The nanobody covers a patch of strands and loops on an arachnid THO complex subunit 6 homolog, where aromatic side chains lie among charged ones. All structures are computed, and every verdict on binding rests on a prediction about the interface, not a measurement.

Target: MDILKQYYTTVFAQEFSPCGKYLAAGNNYGKIAVFNISSFFIGDDTIQLEESRHPMYKFTAHNSSIYALASTDKFLISGGIGNICGWSWNDIKKKEAKVLWKFTITQGESLTKPEVNSMIINPKNGQMLLYAGCGDNKIYVWDLEHGSLLLVKI

Starting nanobody: QVQLQESGGGLVQAGGSLRLSCAASGSVRSIYSAGWYRQAPGKQRELVAHSSSSGTTLYADSVKGRFTISRDNAKNTVYLQMNSLKPEDTAVYYCNAVIVLRNADIKNYWGQGTQVTVSS

Modelled complex:
């Protein structure tokens, strides 16, 4: 048990599952904790208190702080330093999360890879686009379906 | 390193059928999405069929009902079944795939193309 990590853990990002029954939280050590929050939809049943007090599942997503999470119907998406990872909600519900895919930010202007500070999903013109605001003062835009990077400079 | 290799092209009479294959080799963990494109002489490359990451398929209007895209995930191979071929289908056909590499990186790749010629 890592007592020091327990005292200095900070949650920076949160995201609901598509069904609304689960909440994912990313912390400063790159871990994602998943909570079952079904009690909000069942009312005042005290049986649900134990489930909501503790994460149902935890996994390591990045070697860095997680400042950003996003969600689609199929994926939880997490941002770290220099990469963005996709995780299956179905695998998370089974407590078997493994990285399904990742985008690596490979910009060569800096010796350090940029931190992903924010992310949103925007369906534009029928495309599902992932927008990521990064520590290099740029917004990166991915077309998730075609694996294409579109760079938008601020 | 990933390579996409098309096969199954050739010469066929109008009304005939061909089955194109696109095999992904190298550091391939899986095919995320894939599609077939074609380019006739003097024309721009155009989408023929797309198989999305969700399993949804999309076809160009000119090939709907005649062409079918499919995948064999165990063989990392994408297929295009082309039925009721017309001379207008004559083109070089290219495979395009978004590949999840063994290290989980996700990247887009193109094949070299295979010629399909439909004679009257």
């Amino acid at each position: 048990m890592d007592i020091l990590k327990q005292y200095y853990t900070t949650v920076f990002a949160q995201e609901f599952s598509p069904c609304g029954k689960y909440l994912a939280a990313g912390n400063n050590y790159g871990k994602i904790a998943v909570f079952n929050i079904s009690s909000f939809f069942i009312g005042d049943d005290t049986i649900q208190l134990e489930e909501s007090r503790h994460p149902m599942y935890k996994f390591t997503a990045h070697n860095s702080s997680i400042y950003a999470l996003a969600s689609t119907d199929k994926f939880l998406i997490s941002g770290g330093i220099g990469n963005i990872c996709g995780w299956s909600w179905n695998d998370i519900k089974k407590k078997e999360a493994k990285v399904l895919w990742k985008f690596t930010i490979t910009q060569g202007e800096s010796l350090t890879k940029p931190e992903v500070n924010s992310m949103i999903i925007n369906p534009k013109n029928g495309q599902m686009l992932l927008y990521a605001g990064c520590g290099d003062n740029k917004i990166y835009v991915w077309d998730l379906e075609h694996g294409s990077l579109l760079l938008v400079k601020i | 390193q990933v390579q996409l290799q098309e096969s199954g092209g050739g010469l066929v009479q109008a009304g005939g059928s061909l089955r194109l294959s696109c095999a992904a080799s190298g550091s391939v963990r899986s095919i995320y999405s894939a599609g077939w494109y074609r380019q006739a002489p003097g024309k721009q490359r155009e989408l023929v069929a797309h198989s999305s990451s969700s399993g949804t398929t999309l076809y160009a209007d000119s090939v709907k009902g005649r062409f079918t895209i499919s995948r064999d995930n165990a063989k990392n191979t994408v297929y295009l079944q082309m039925n009721s071929l017309k001379p207008e289908d004559t083109a070089v056909y290219y495979c395009n795939a978004v590949i999840v590499l063994r290290n989980a990186d996700i990247k887009n790749y193109w094949g070299q193309g295979t010629q399909v010629t439909v004679s009257s």

Residues are numbered sequentially along each chain, not by an antibody scheme. Each mutant changes the nanobody and is compared with the working design, the best so far.

V100->F enlarges a CDR3 valine that packs on target W101. The mutant scores far below the starting design and has no reliable pose. The space beside the tryptophan may be too small for a ring.

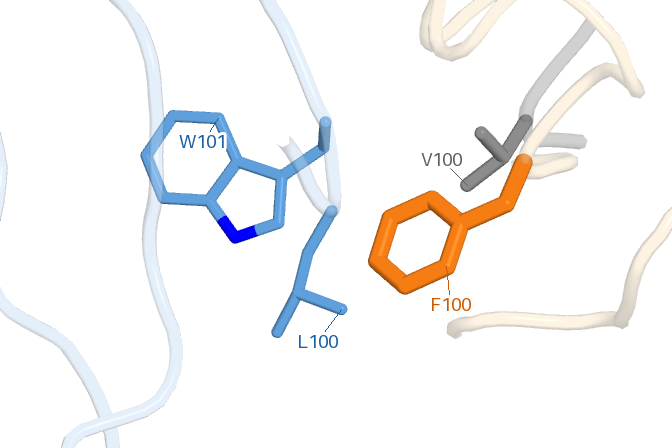
V100->F beside target L100 and W101, with the old side chain gray, the new one orange and target residues blue. These views use one predicted model apiece and draw its polar contacts as dashes; only those that persist from model to model count as bonds in the text.

Y32->D puts an acid in place of the CDR1 tyrosine lying against target F75 and W101. It scores far below the working design, with no credible placement. Aspartate probably gives up aromatic packing while bringing charge to a greasy surface.

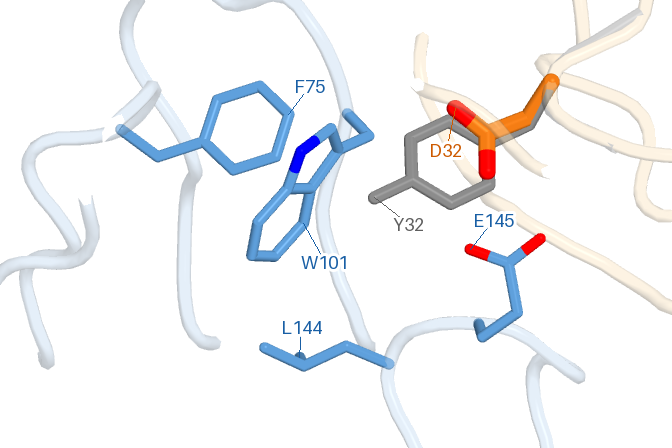
Y32->D, overlaid on the earlier pose, near target F75, W101, L144 and E145.

In CDR2, H50->I replaces a histidine that hydrogen-bonds to target E145. The result falls far below the working design, and the pose becomes uncertain. Isoleucine cannot donate a side-chain hydrogen bond, which may leave the glutamate short of a partner.

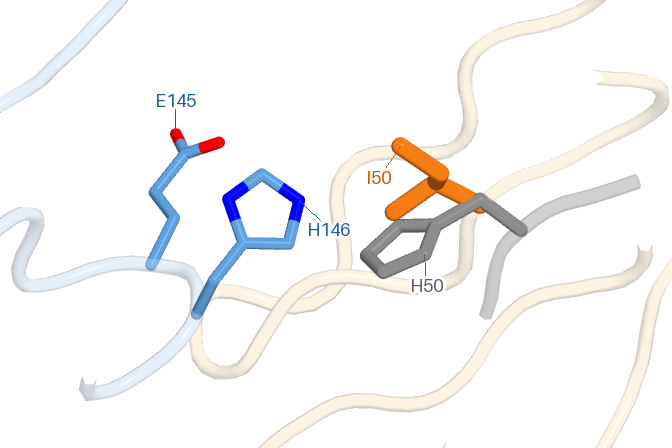
H50->I with target E145 and H146.

I106->Y alters a CDR3 residue that packs on target W101 and F103 and pairs its backbone with target K102. This mutant scores far below the working design and cannot be placed with confidence. A rigid, bulky ring may push the paired backbones apart.

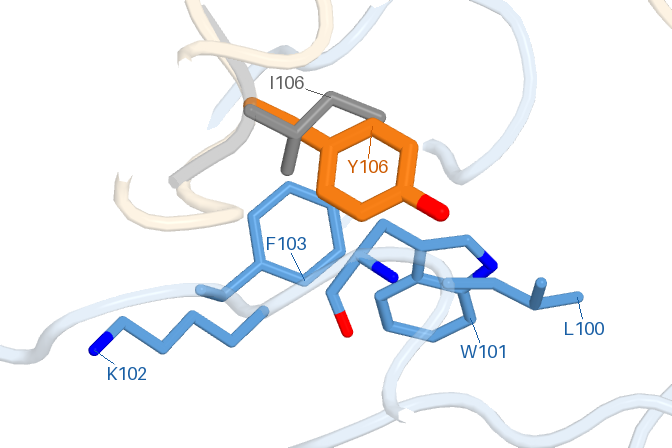
I106->Y on the earlier pose, alongside target L100, W101, K102 and F103.

S52->R lengthens a CDR2 serine that only grazes target E145. Its score lands far below the working design's, without a dependable pose. Arginine could in principle pair with the glutamate, but perhaps lacks room here.

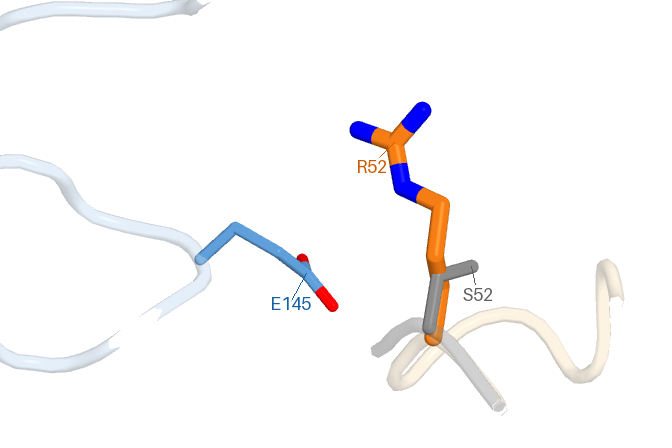
S52->R superimposed on the earlier pose, next to target E145.

Y32->S trades the ring resting on target F75 and W101 for a small hydroxyl side chain. The mutant comes in far below the working design, its docking unresolved. Serine is neutral, so lost packing is a likelier common cause than aspartate's charge.

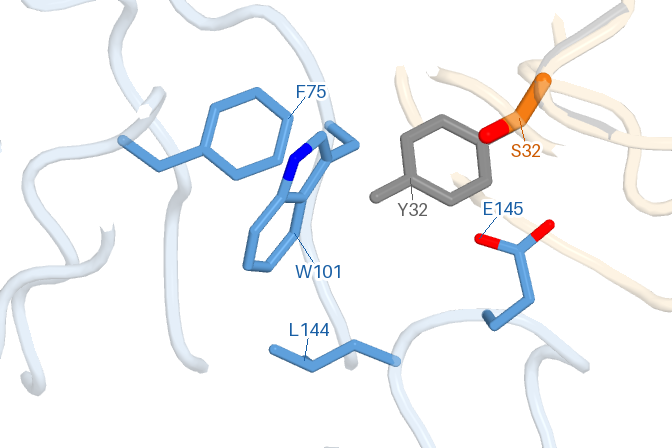
Y32->S in the earlier pose, with target F75, W101, L144 and E145.

N103->V makes a CDR3 position hydrophobic where asparagine just brushes target K102. It scores far below the working design, and no trustworthy complex emerges. So slight a contact does not explain this; a branched side chain may disfavor the loop's turn.

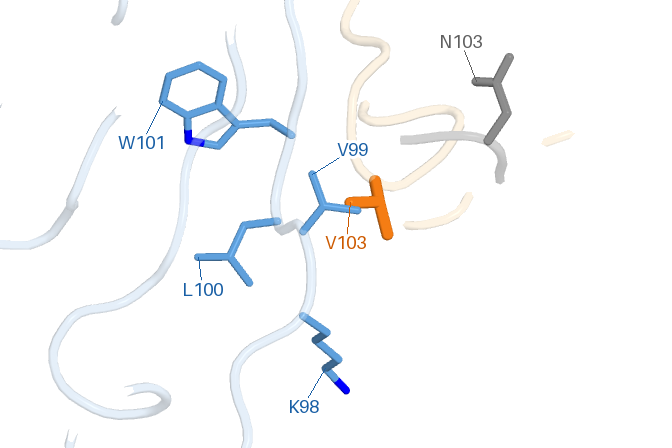
N103->V laid over the earlier pose, near target K98, V99, L100 and W101.

Y32->V offers target F75 and W101 a small hydrocarbon instead of the tyrosine they touch. Again the score is far below the working design's and the pose is unreliable. Hydrophobicity alone seems insufficient without the ring's reach.

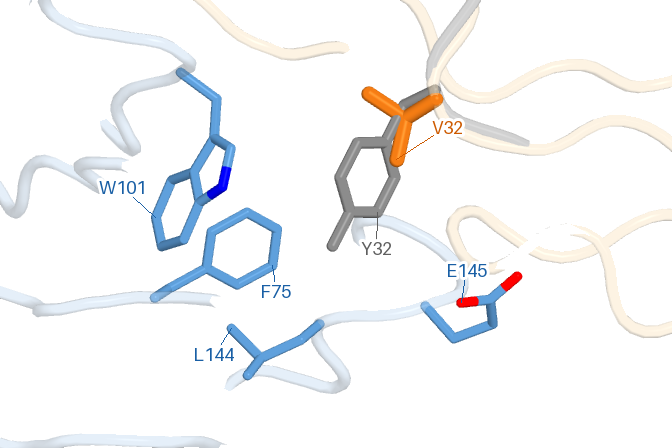
Y32->V mapped onto the earlier pose, facing target F75, W101, L144 and E145.

N103->D adds a negative charge to the residue brushing target K102 while keeping its shape. The mutant scores above the working design and takes its place. Aspartate also makes only marginal contact with K102, so the contacts leave the gain unexplained. It may preserve the turn in a way valine does not, while feeling the lysine's charge at a distance.

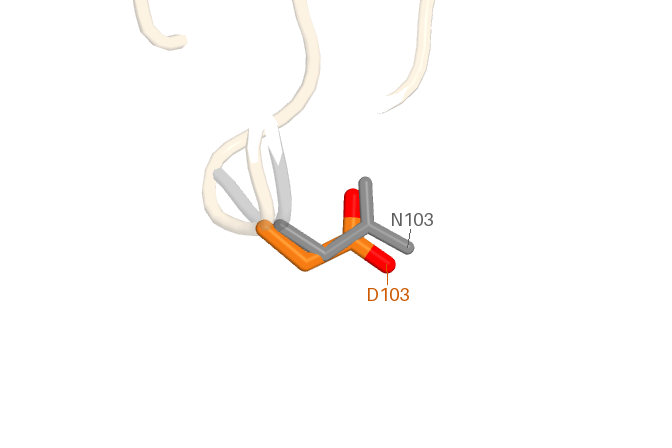
N103->D, with no target residue near enough to draw.

With D103 carried forward, I106->M unbranches the side chain packed on target W101 and F103, at a residue whose backbone bonds to target K102. It scores below the working design. Methionine keeps all these contacts, and nanobody H50 regains a hydrogen bond to target E145 that the working design lacks. The contacts do not account for the drop, though compact isoleucine may fit better than either a flexible chain or a ring.

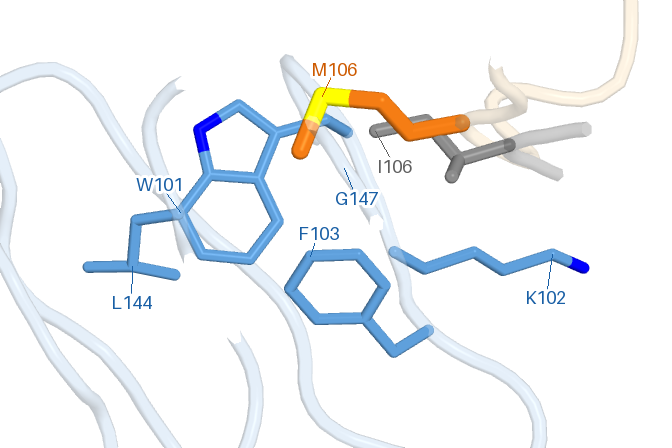
I106->M among target W101, K102, F103, L144 and G147.

V100->W places the largest ring where valine now only skims target L100 and W101. The score drops far below the working design's, with no convincing pose. As with phenylalanine, crowding is the likely cause: light contact need not mean spare room.

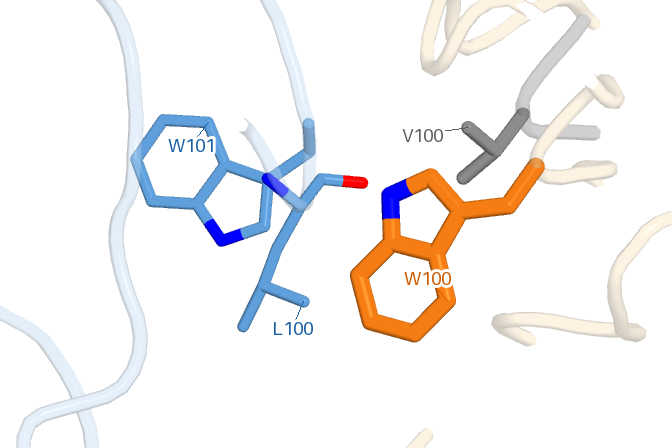
V100->W beside target L100 and W101.

A104->M extends a CDR3 alanine that packs on target V99 and W101 and shares a backbone hydrogen bond with target K102. This one ends up below the working design. The backbone bond and V99 contact survive, but packing shifts from W101 to target L100. A small side chain probably lets the loop sit closer to the tryptophan.

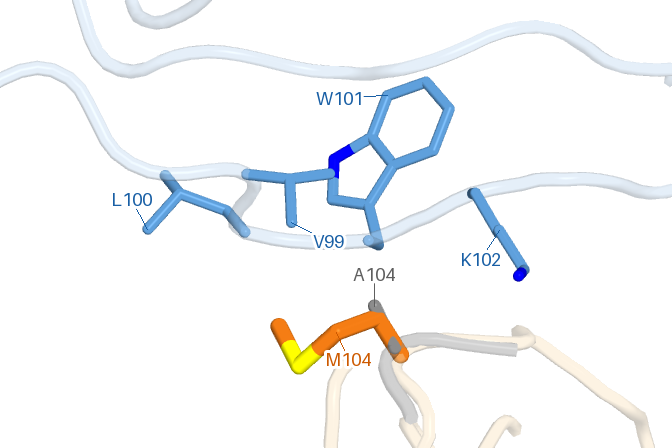
A104->M with target V99, L100, W101 and K102.

S33->N enlarges a CDR1 serine that is in faint contact with target E145. The mutant scores far below the working design and finds no well-defined pose. The amide is still polar, so its size may be the difficulty beside this target loop.

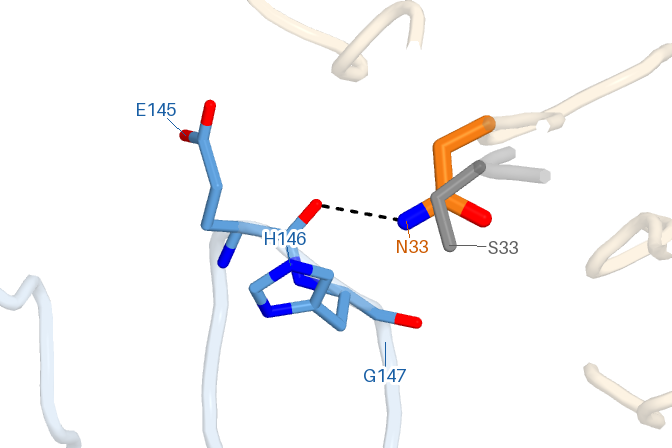
S33->N next to target E145, H146 and G147.

S53->I brings a branched hydrocarbon to CDR2. The serine hydrogen-bonded to target K74 and E145 at the start, but hardly reaches them in the working design. The mutant scores above that design and replaces it. Isoleucine packs on target F75 and E145, and its backbone bonds to that of E145. Meanwhile nanobody I106 gains target G147 but loses W101 and its backbone bond to K102. Covering F75 plausibly helps, although the wider rearrangement may contribute.

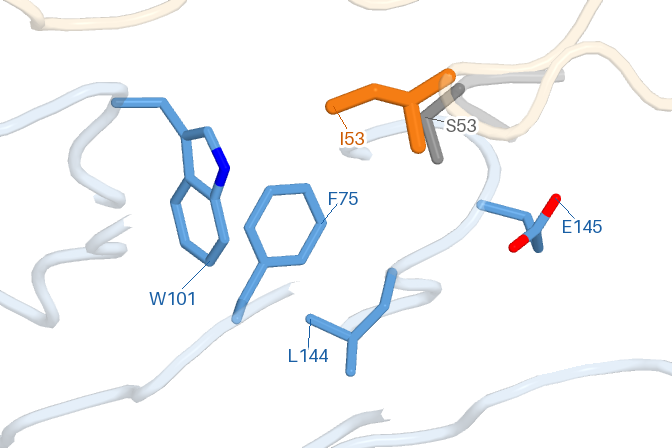
S53->I with target F75, W101, L144 and E145.

Y32->V is tried again with I53 and D103 both present. The tyrosine now packs on target W101, L144, H146 and G147 and hydrogen-bonds to the L144 backbone. The mutant scores far below the working design, with no secure placement. Valine presumably can neither span these residues nor supply the hydroxyl.

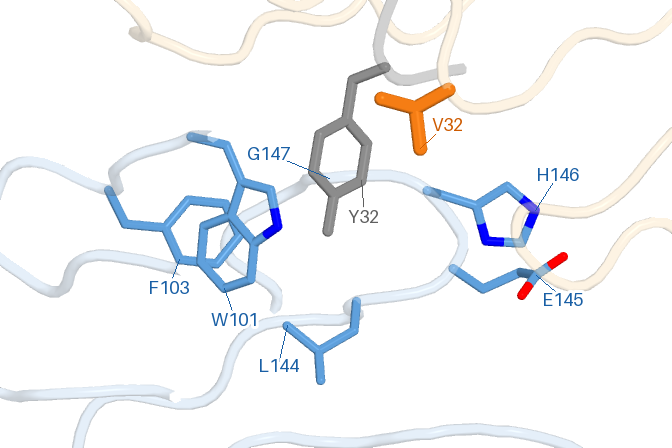
Y32->V amid target W101, F103, L144, E145, H146 and G147.

On the same background, Y32->D swaps that ring, with its packing from target W101 to G147 and its bond to L144, for a short acid. Far below the working design is where it scores, and its pose is indeterminate. Like the other replacements here, aspartate is probably too small to fill the site.

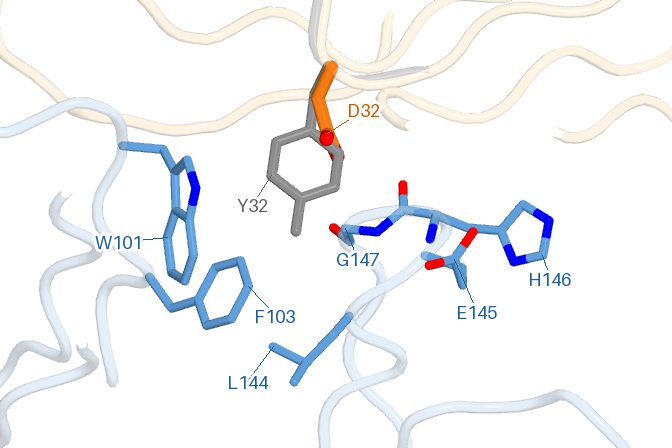
Y32->D overlaid on the earlier pose, among target W101, F103, L144, E145, H146 and G147.

The best design overall carries S53->I + N103->D. It scores far above the start and has a confidently predicted interface.

Final nanobody: QVQLQESGGGLVQAGGSLRLSCAASGSVRSIYSAGWYRQAPGKQRELVAHSSISGTTLYADSVKGRFTISRDNAKNTVYLQMNSLKPEDTAVYYCNAVIVLRDADIKNYWGQGTQVTVSS

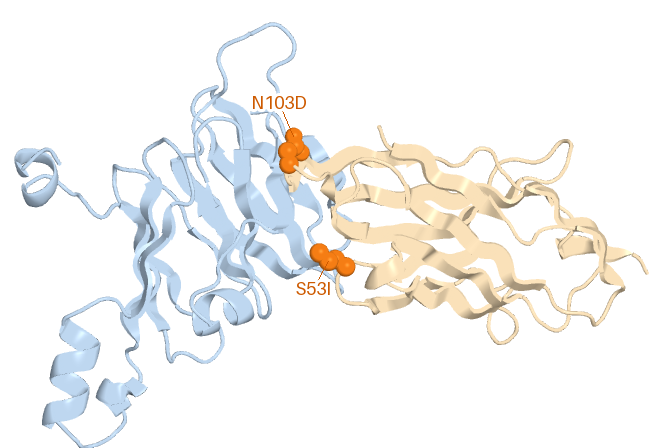
The final complex, with the target pale blue, the nanobody pale orange and the changed side chains as orange spheres.

The predictions favor a binder that covers both the target strand from V99 to T104 and the stretch from L144 to G147. Nanobody Y32 bridges them, and every smaller replacement tried scores far below it. Along the strand, compact hydrophobic side chains are preferred: V100 on target W101, A104 on V99 and W101, and I106 on F103 and G147. Nanobody A104 also pairs its backbone with target K102, while R29 bonds to the V99 backbone and D105 to T104, though those last two nanobody positions are untested. At nanobody position 103, aspartate is favored despite minimal contact.

Around target E145 and H146, the models favor polar partners. Nanobody S52 and S54 hydrogen-bond to E145, S33 bonds to the H146 backbone, and H50 packs on H146. Beside them, hydrophobic I53 reaches target F75. The changes to avoid in the nanobody are shrinking Y32, adding bulk at 33, 52, 100, 104 or 106, exchanging I106 for flexible methionine, and putting branched hydrocarbons at 50 or 103.